Tuning a nanobody against ribosomal protein L18E

The target is ribosomal protein L18E from the TACK group of archaea, possibly a single domain of it: MVSHRYLAKKKLRTLKNYSKLWKVVYRYVKRPRRKMVEVNVEKLNYLTREGDIAVVPGVVLGGGKIDHKITVVAVSFTKGSLKKLEEAGCKYIYMWELDEPPRGPNIKLII

The starting binder is a nanobody of 113 residues: EVQLVESGGGVVQPGGSLRLSCVASRIIIRGYAMAWYRQTPGNQRDWLATINTFGQKLYADSVKGRFTVSRDNAKNTVYLQMNSLRPEDTALYYCRDSTYDYWGQGTLVTVSS

Predicted structure:
């Protein structure tokens, strides 16, 4: 069974070619595991508005609250984060599950 | 060896509907993101829809509102419900495992008067 990080790195070899944002995402995900980005749902709540697409080049953690609908693309999600994202009506997607990267002015890289 | 087998293609008039099925073997689709693509003559395969491991659904702009992807884990099957079909939807439709890049053989959909 391959890890979520391995799958994300594999997919990012393609995704990185779409934009500077995805090149930066790839750079963060390539870091050693101990340096992987970790973002609590509270930070997602603070930095986003309804309808935004949050790209997290690491793990989404369940700390705090999120109270509006966004789409979150990440390497992985803790059980606590999934519960809170679901309760807020958010979409949550593993990075390697993307066939095409999302587009638009409402995409935010969150670290 | 992993196999994905599409079915449900056929000839339909504009405005009609079809439901495509993709039955998987040698993998359990619950743990995988599954996608639908289509290919018209002379063109690359176009992504249409994905249903991820959590059941979240993503759509290409060209089919959003008309097509619905769904999954039945008990039957190891992914579906594509296609409504309001147009002549430009005529294509060979493929099921794909987005995680490990397994592809089906395709099922032909023809939309014509």
């Amino acid at each position: 069974m391959v890890s979520h990080r391995y799958l994300a790195k594999k997919k990012l070899r393609t995704l990185k070619n779409y934009s500077k944002l995805w090149k930066v995402v790839y750079r963060y995900v390539k870091r050693p595991r101990r340096k992987m980005v970790e973002v609590n749902v509270e930070k997602l709540n603070y930095l986003t508005r309804e309808g935004d697409i949050a790209v997290v080049p690491g793990v989404v953690l369940g700390g705090g609250k999120i109270d509006h609908k966004i789409t979150v693309v990440a390497v992985s999600f803790t059980k606590g984060s999934l519960k809170k994202l679901e309760e807020a009506g958010c979409k949550y997607i593993y990075m390697w599950e993307l066939d095409e990267p999302p587009r638009g002015p409402n995409i935010k890289l969150i670290i | 060896e992993v196999q994905l087998v599409e079915s449900g293609g056929g000839v339909v008039q504009p405005g009609g509907s079809l439901r495509l099925s993709c039955v998987a073997s040698r993998i359990i689709i619950r743990g995988y993101a599954m996608a639908w693509y289509r290919q018209t003559p002379g063109n690359q395969r176009d992504w249409l829809a994905t249903i991820n491991t959590f059941g979240q659904k993503l759509y290409a702009d060209s089919v959003k509102g008309r097509f619905t992807v769904s999954r039945d884990n008990a039957k190891n099957t992914v579906y594509l419900q296609m409504n309001s079909l147009r002549p430009e939807d005529t294509a060979l439709y493929y099921c794909r495992d987005s995680t490990y890049d397994y592809w089906g053989q395709g099922t032909l959909v023809t939309v014509s008067s």

Numbering runs sequentially along each chain rather than following an antibody scheme. Every structure and binding effect described here is a computed prediction, not a measurement.

The site spans the target's strand K91 to Y94, the helical W96 and E97, the loop L98 to E100, and L7 and K11 on another helix. The binder's CDR2 lies along the strand and meets E97, while its CDR3 reaches L7 and W96. The target's D99 forms hydrogen bonds with the binder's Y37, T50 and S98 and a salt bridge with its R96. Each variant is made from, and compared with, the best design so far, called the template.

The first variant combines N to S at position 52, F to L at 54, K to L at 57 and L to P at 58. On the target, the original residues respectively hydrogen-bond to E97 and the Y92 backbone, pack against L82, Y92 and Y94, make a backbone hydrogen bond to K91, and rest on I93. The variant is predicted to underperform the template greatly. No reliable complex emerges, and the mutations cannot be judged separately.

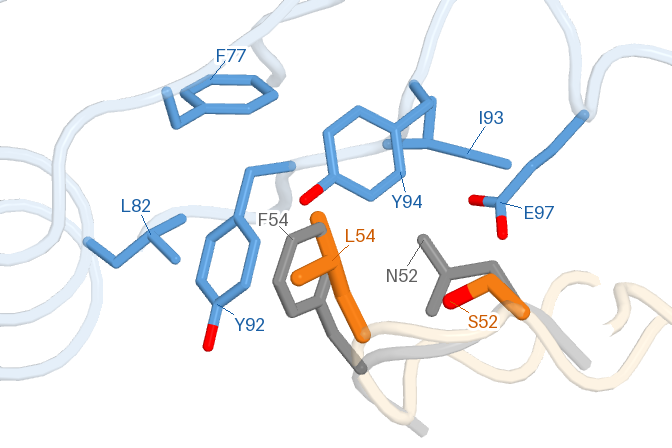
Mutations at 52 (N to S) and 54 (F to L) near the target's Y92, Y94 and E97, with old side chains gray, new ones orange and target residues blue. Dashes in these pictures mark polar contacts in a single prediction; some don't hold up in repeat predictions, and the text doesn't count them.

T to Y at position 99 replaces a CDR3 residue lying against the target's L7 and W96. Predicted binding worsens sharply, and the model cannot place the binder with confidence. The ring may be too large for this space.

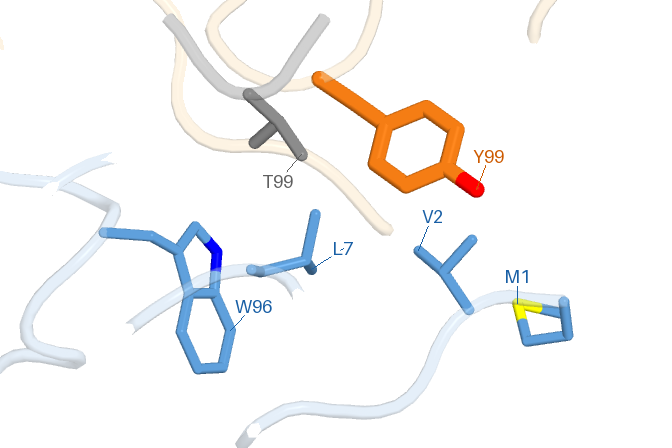
T to Y at 99, overlaid on the template's pose, near the target's L7 and W96.

S to I at position 98 changes a hydrogen-bond partner of the target's D99. It makes the nanobody bind much worse in the prediction, with no dependable pose. Isoleucine has no hydroxyl, so it probably crowds the carboxylate without satisfying it.

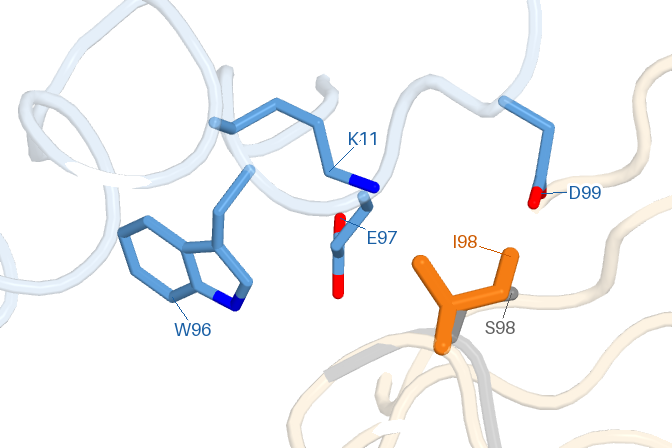
S to I at 98, overlaid on the template's pose, near the target's K11 and D99.

F to L at position 54 is now tested alone, at the contact with the target's L82, Y92 and Y94. The variant is predicted to fall far short of the template, and its placement is uncertain. This mutation could account for the first variant's result, though contacts do not explain why leucine fares so badly.

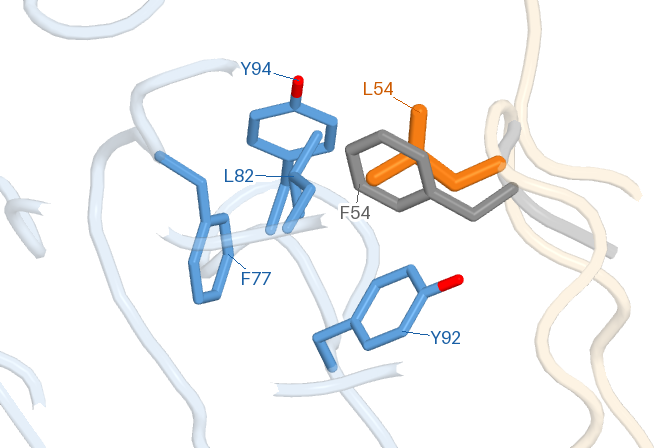
F to L at 54 beside the target's L82, Y92 and Y94.

Another variant joins A to R at position 35, F to Y at 54, L to G at 58 and T to A at 99. A35 only grazes the target's D99, while the others meet its Y92 patch, I93, and L7 and W96, respectively. Computed binding deteriorates greatly, leaving no trustworthy structure. Lost packing at 58 and 99 is one possible cause among several.

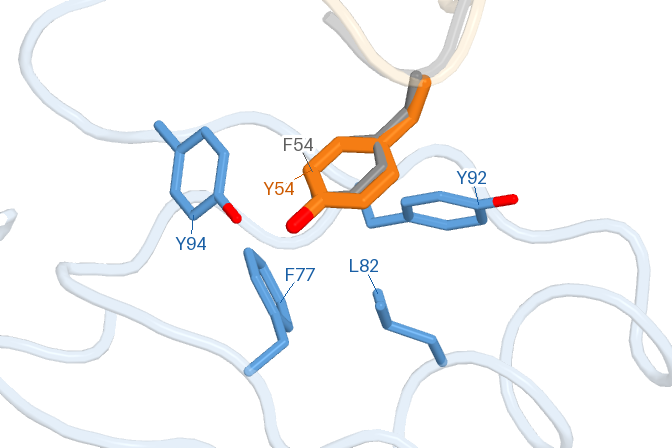
F to Y at 54, overlaid on the template's pose, near the target's L82, Y92 and Y94.

L to F at position 58 and S to M at 98 alter the contact with the target's I93 and a hydrogen bond to its D99. The pair is expected to make the nanobody bind far worse, with no settled pose. Methionine, like isoleucine, removes the hydroxyl at 98, although phenylalanine may share the blame.

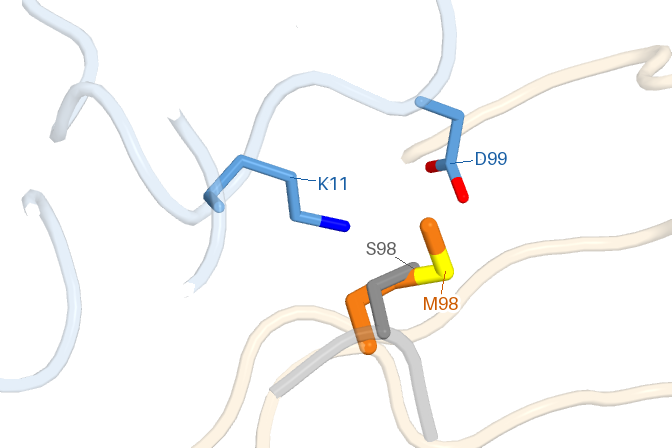
S to M at 98, overlaid on the template's pose, near the target's K11 and D99.

A to I at position 35, at the fringe of the target's D99, accompanies F to S at 54, on its L82, Y92 and Y94. This variant is predicted to trail the template by a wide margin. Without a credible complex, neither mutation can be singled out.

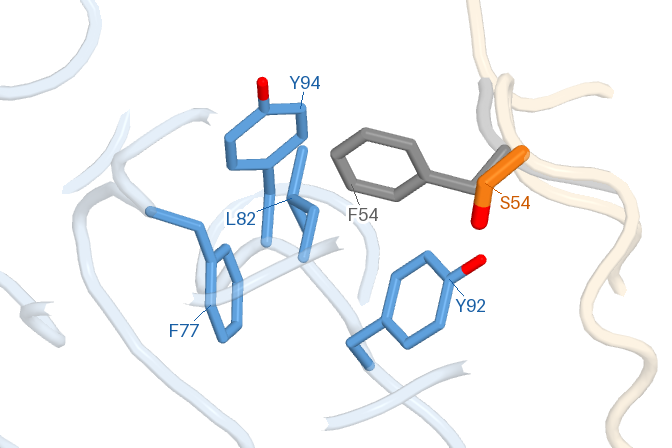
F to S at 54, overlaid on the template's pose, near the target's L82, Y92 and Y94.

Next come N to T at position 52, T to S at 53, F to T at 54 and K to E at 57. N52 and T53 hydrogen-bond to the target's E97, F54 covers its Y92 patch, and the K57 backbone bonds to its K91. Predicted binding improves, and this variant becomes the template. S53 and E57 preserve their predecessors' hydrogen bonds, but T52 only packs against E97, T54 touches only Y92, and the binder's Q56 leaves Y92. Fewer contacts do not explain a gain. Glutamate may suit the nearby positive K91, but no mutation is isolated.

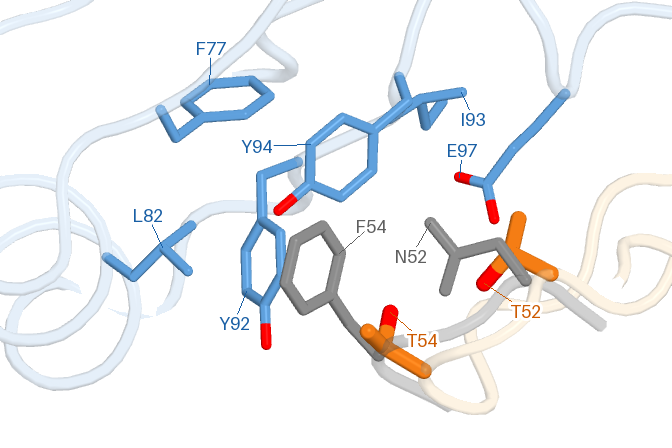
N to T at 52 and F to T at 54 beside the target's Y92, Y94 and E97.

Q to L at position 56 changes a residue resting on the target's K91. It makes the nanobody bind better in the model and is carried forward. Leucine packs against both K91 and I93, probably matching their hydrocarbon surfaces better than an amide does. The backbone bond from the binder's E57 to K91 disappears, as does a close approach of like charges between its R96 and the target's K11.

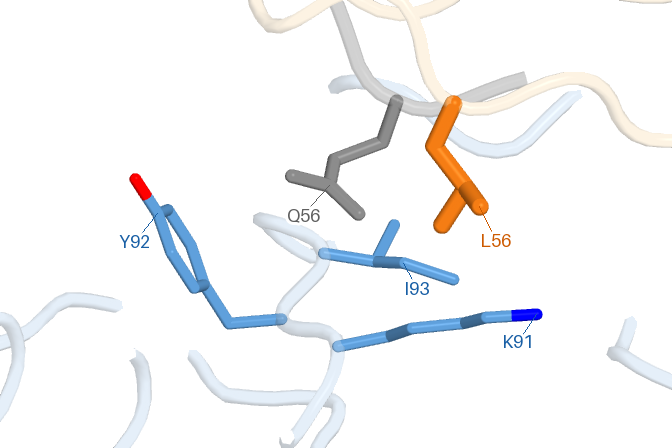
Q to L at 56 beside the target's K91 and I93.

S to Y at position 53 replaces a residue that hydrogen-bonds to the target's E97 through both backbone and side chain. The variant is predicted to underperform the template severely and has no reliable pose. A long, rigid side chain with a polar tip may fit poorly here.

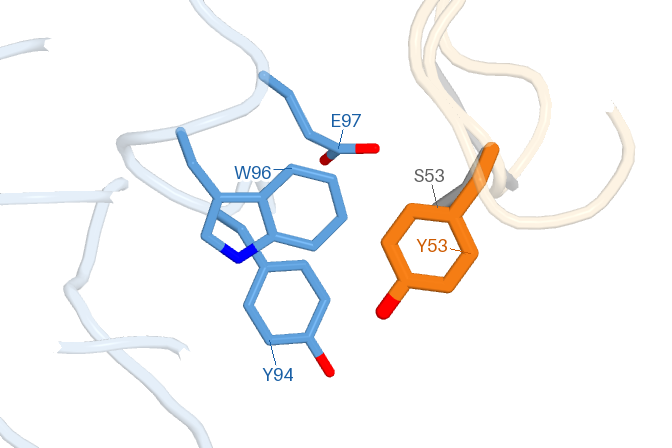
S to Y at 53, overlaid on the template's pose, near the target's Y94, W96 and E97.

S to I at position 53, the same partner of the target's E97, is paired with Y to R at 32, which has no steady target contact. Computed binding improves greatly, and both mutations enter the template. I53 keeps the backbone bond to E97 and trades the side-chain bond for packing against the target's Y94 and W96. Covering these rings is the likely benefit. R32 also makes no steady contact, but an indirect contribution cannot be excluded.

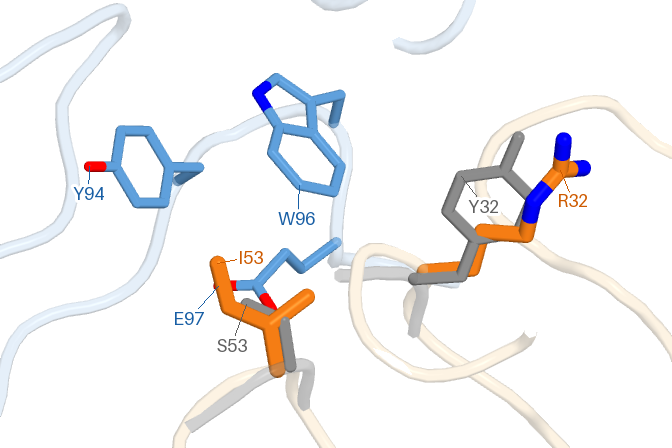
S to I at 53 and Y to R at 32, shown with the target's Y94, W96 and E97.

T to Y at position 50 and T to I at 52 alter a hydrogen bond to the target's D99 and packing on its E97. Together they are predicted to make the nanobody bind much worse. Y50 packs on the target's L98 and D99 and bonds to the backbone of D99 and E100, while I52 adds contact with I93. However, the binder's Y37 and W47 stop packing against this loop, suggesting that the added bulk displaces it from the framework.

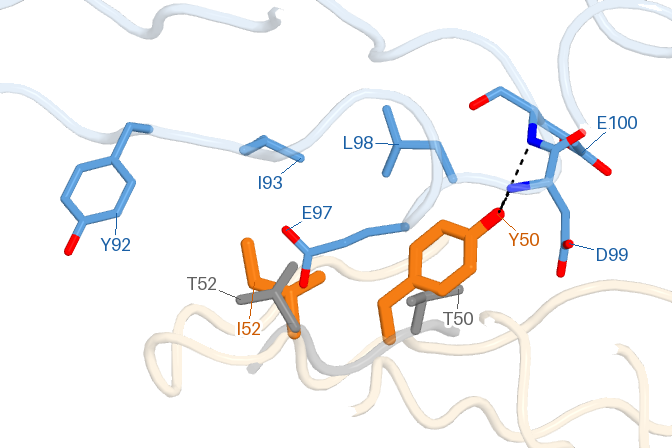
T to Y at 50 and T to I at 52 beside the target's I93 and E97 to E100.

T to S at position 54 removes a methyl group from a residue touching the target's Y92. The variant is predicted to roughly match the template, which is retained. Serine still touches Y92, so the methyl appears dispensable.

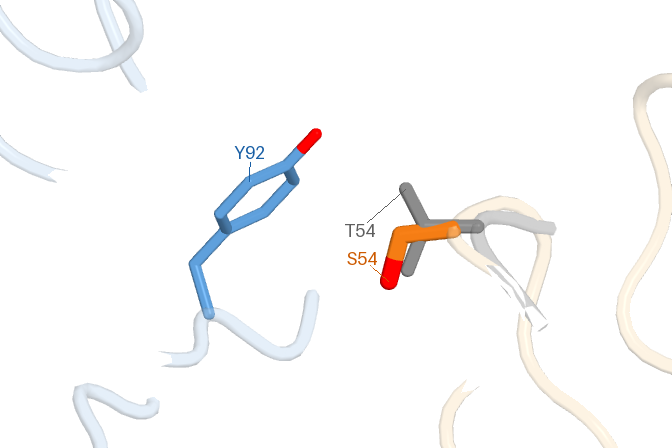
T to S at 54 beside the target's Y92.

T to Y at position 52 changes the residue packed against the target's E97. Modelled binding worsens drastically, and no convincing complex forms. There is probably too little room for a ring.

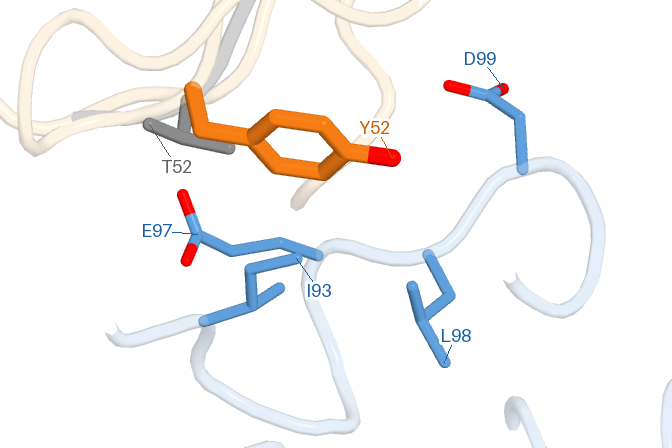
T to Y at 52 near the target's I93, E97 and L98.

I to F at position 53 changes the side chain lying on the target's Y94 and W96. It is expected to make the nanobody bind worse. Phenylalanine retains those contacts and the backbone bond, and also packs on E97, so no lost contact explains the result. Isoleucine's compact shape may simply fit better.

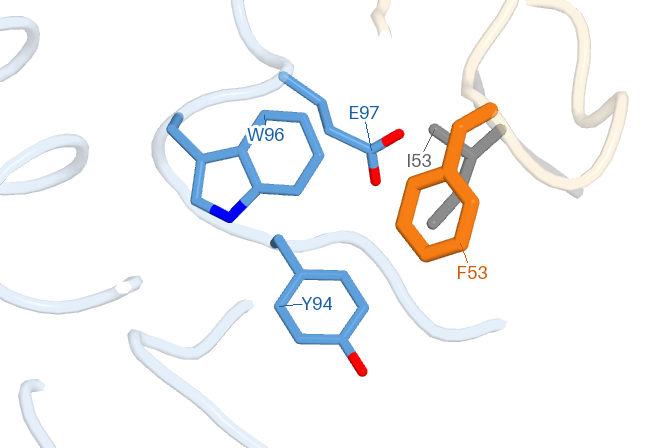
I to F at 53 beside the target's Y94, W96 and E97.

Another variant combines I to D at position 28, G to F at 31, I to P at 53 and T to S at 54. I28 has no steady contact, G31 brushes the target's W96, I53 meets its Y94, W96 and E97, and T54 touches its Y92. The variant is predicted to underperform the template. D28 and F31 add no contacts. P53 packs on W96 and E97 but loses Y94 and, lacking an amide hydrogen, the backbone bond. S54 leaves Y92 and the binder's L56 leaves K91, though its T99 reaches the target's L7. Proline is a plausible but unproven cause.

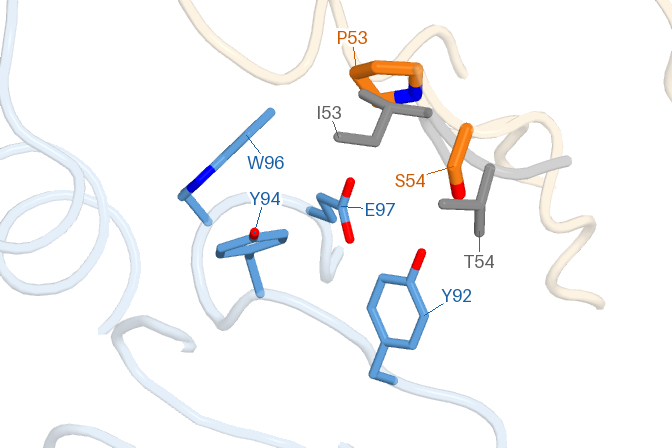
I to P at 53 and T to S at 54 near the target's Y92, Y94, W96 and E97.

T to D at position 99 changes a residue packed on the target's W96. Predicted binding worsens. The aspartate only skims the target's L7, K10 and W96. The binder's S98 gains packing on W96 but loses its hydrogen bonds to the target's K11 and D99, and the binder's R96 loses its salt bridge. A charge against this hydrophobic surface probably shifts CDR3.

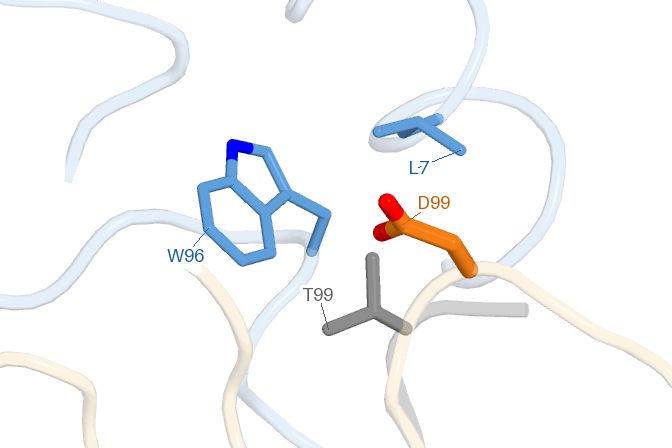
T to D at 99 beside the target's L7 and W96.

A to E at position 35, bordering the target's D99, comes with I to K at 53, on its Y94 and W96. The pair makes the nanobody bind far worse in the prediction, with no dependable pose. Glutamate could repel D99, and lysine could fit the rings poorly, but the effects are not separated.

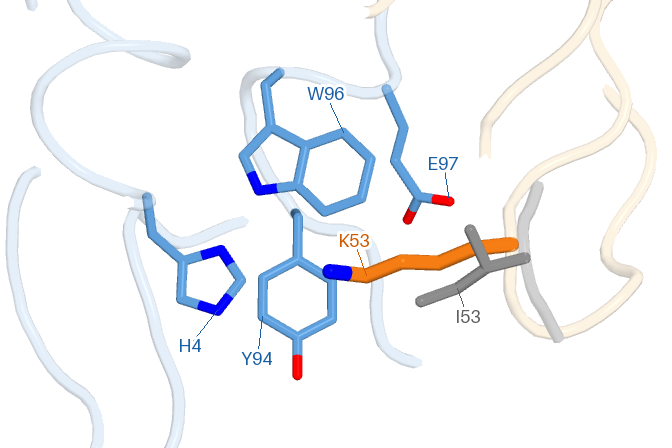
I to K at 53, overlaid on the template's pose, near the target's Y94, W96 and E97.

The best design carries R32, T52, I53, T54, L56 and E57. It is predicted to bind far better than the starting nanobody, with a confidently modelled interface.

Its sequence is: EVQLVESGGGVVQPGGSLRLSCVASRIIIRGRAMAWYRQTPGNQRDWLATITITGLELYADSVKGRFTVSRDNAKNTVYLQMNSLRPEDTALYYCRDSTYDYWGQGTLVTVSS

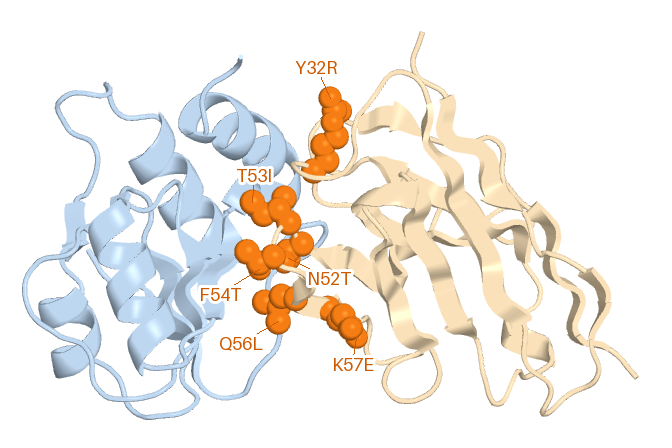
The final complex, with the target pale blue, the binder pale orange and side chains that differ from the start as orange spheres.

The predictions favor a binder that surrounds the target's D99 with polar partners, namely Y37, T50, R96 and S98, while W47 packs against the same loop. On the target's strand and adjoining helix, they favor compact hydrophobic side chains: isoleucine at 53 against Y94 and W96, with its backbone bonded to E97, and leucines at 56 and 58 around I93. Threonine suits 52, threonine or serine suits 54, and threonine at 99 rests on W96. At the edges, the binder's D61 pairs with the target's R103, and its Y100 packs on the target's V2 and L7. The predictions disfavor rings at 52, 53 and 99, a negative charge at 99, and replacing the hydroxyl at 98 with a hydrophobic group. Larger residues at 35 and 50 also warrant caution, although they are tested only in combination.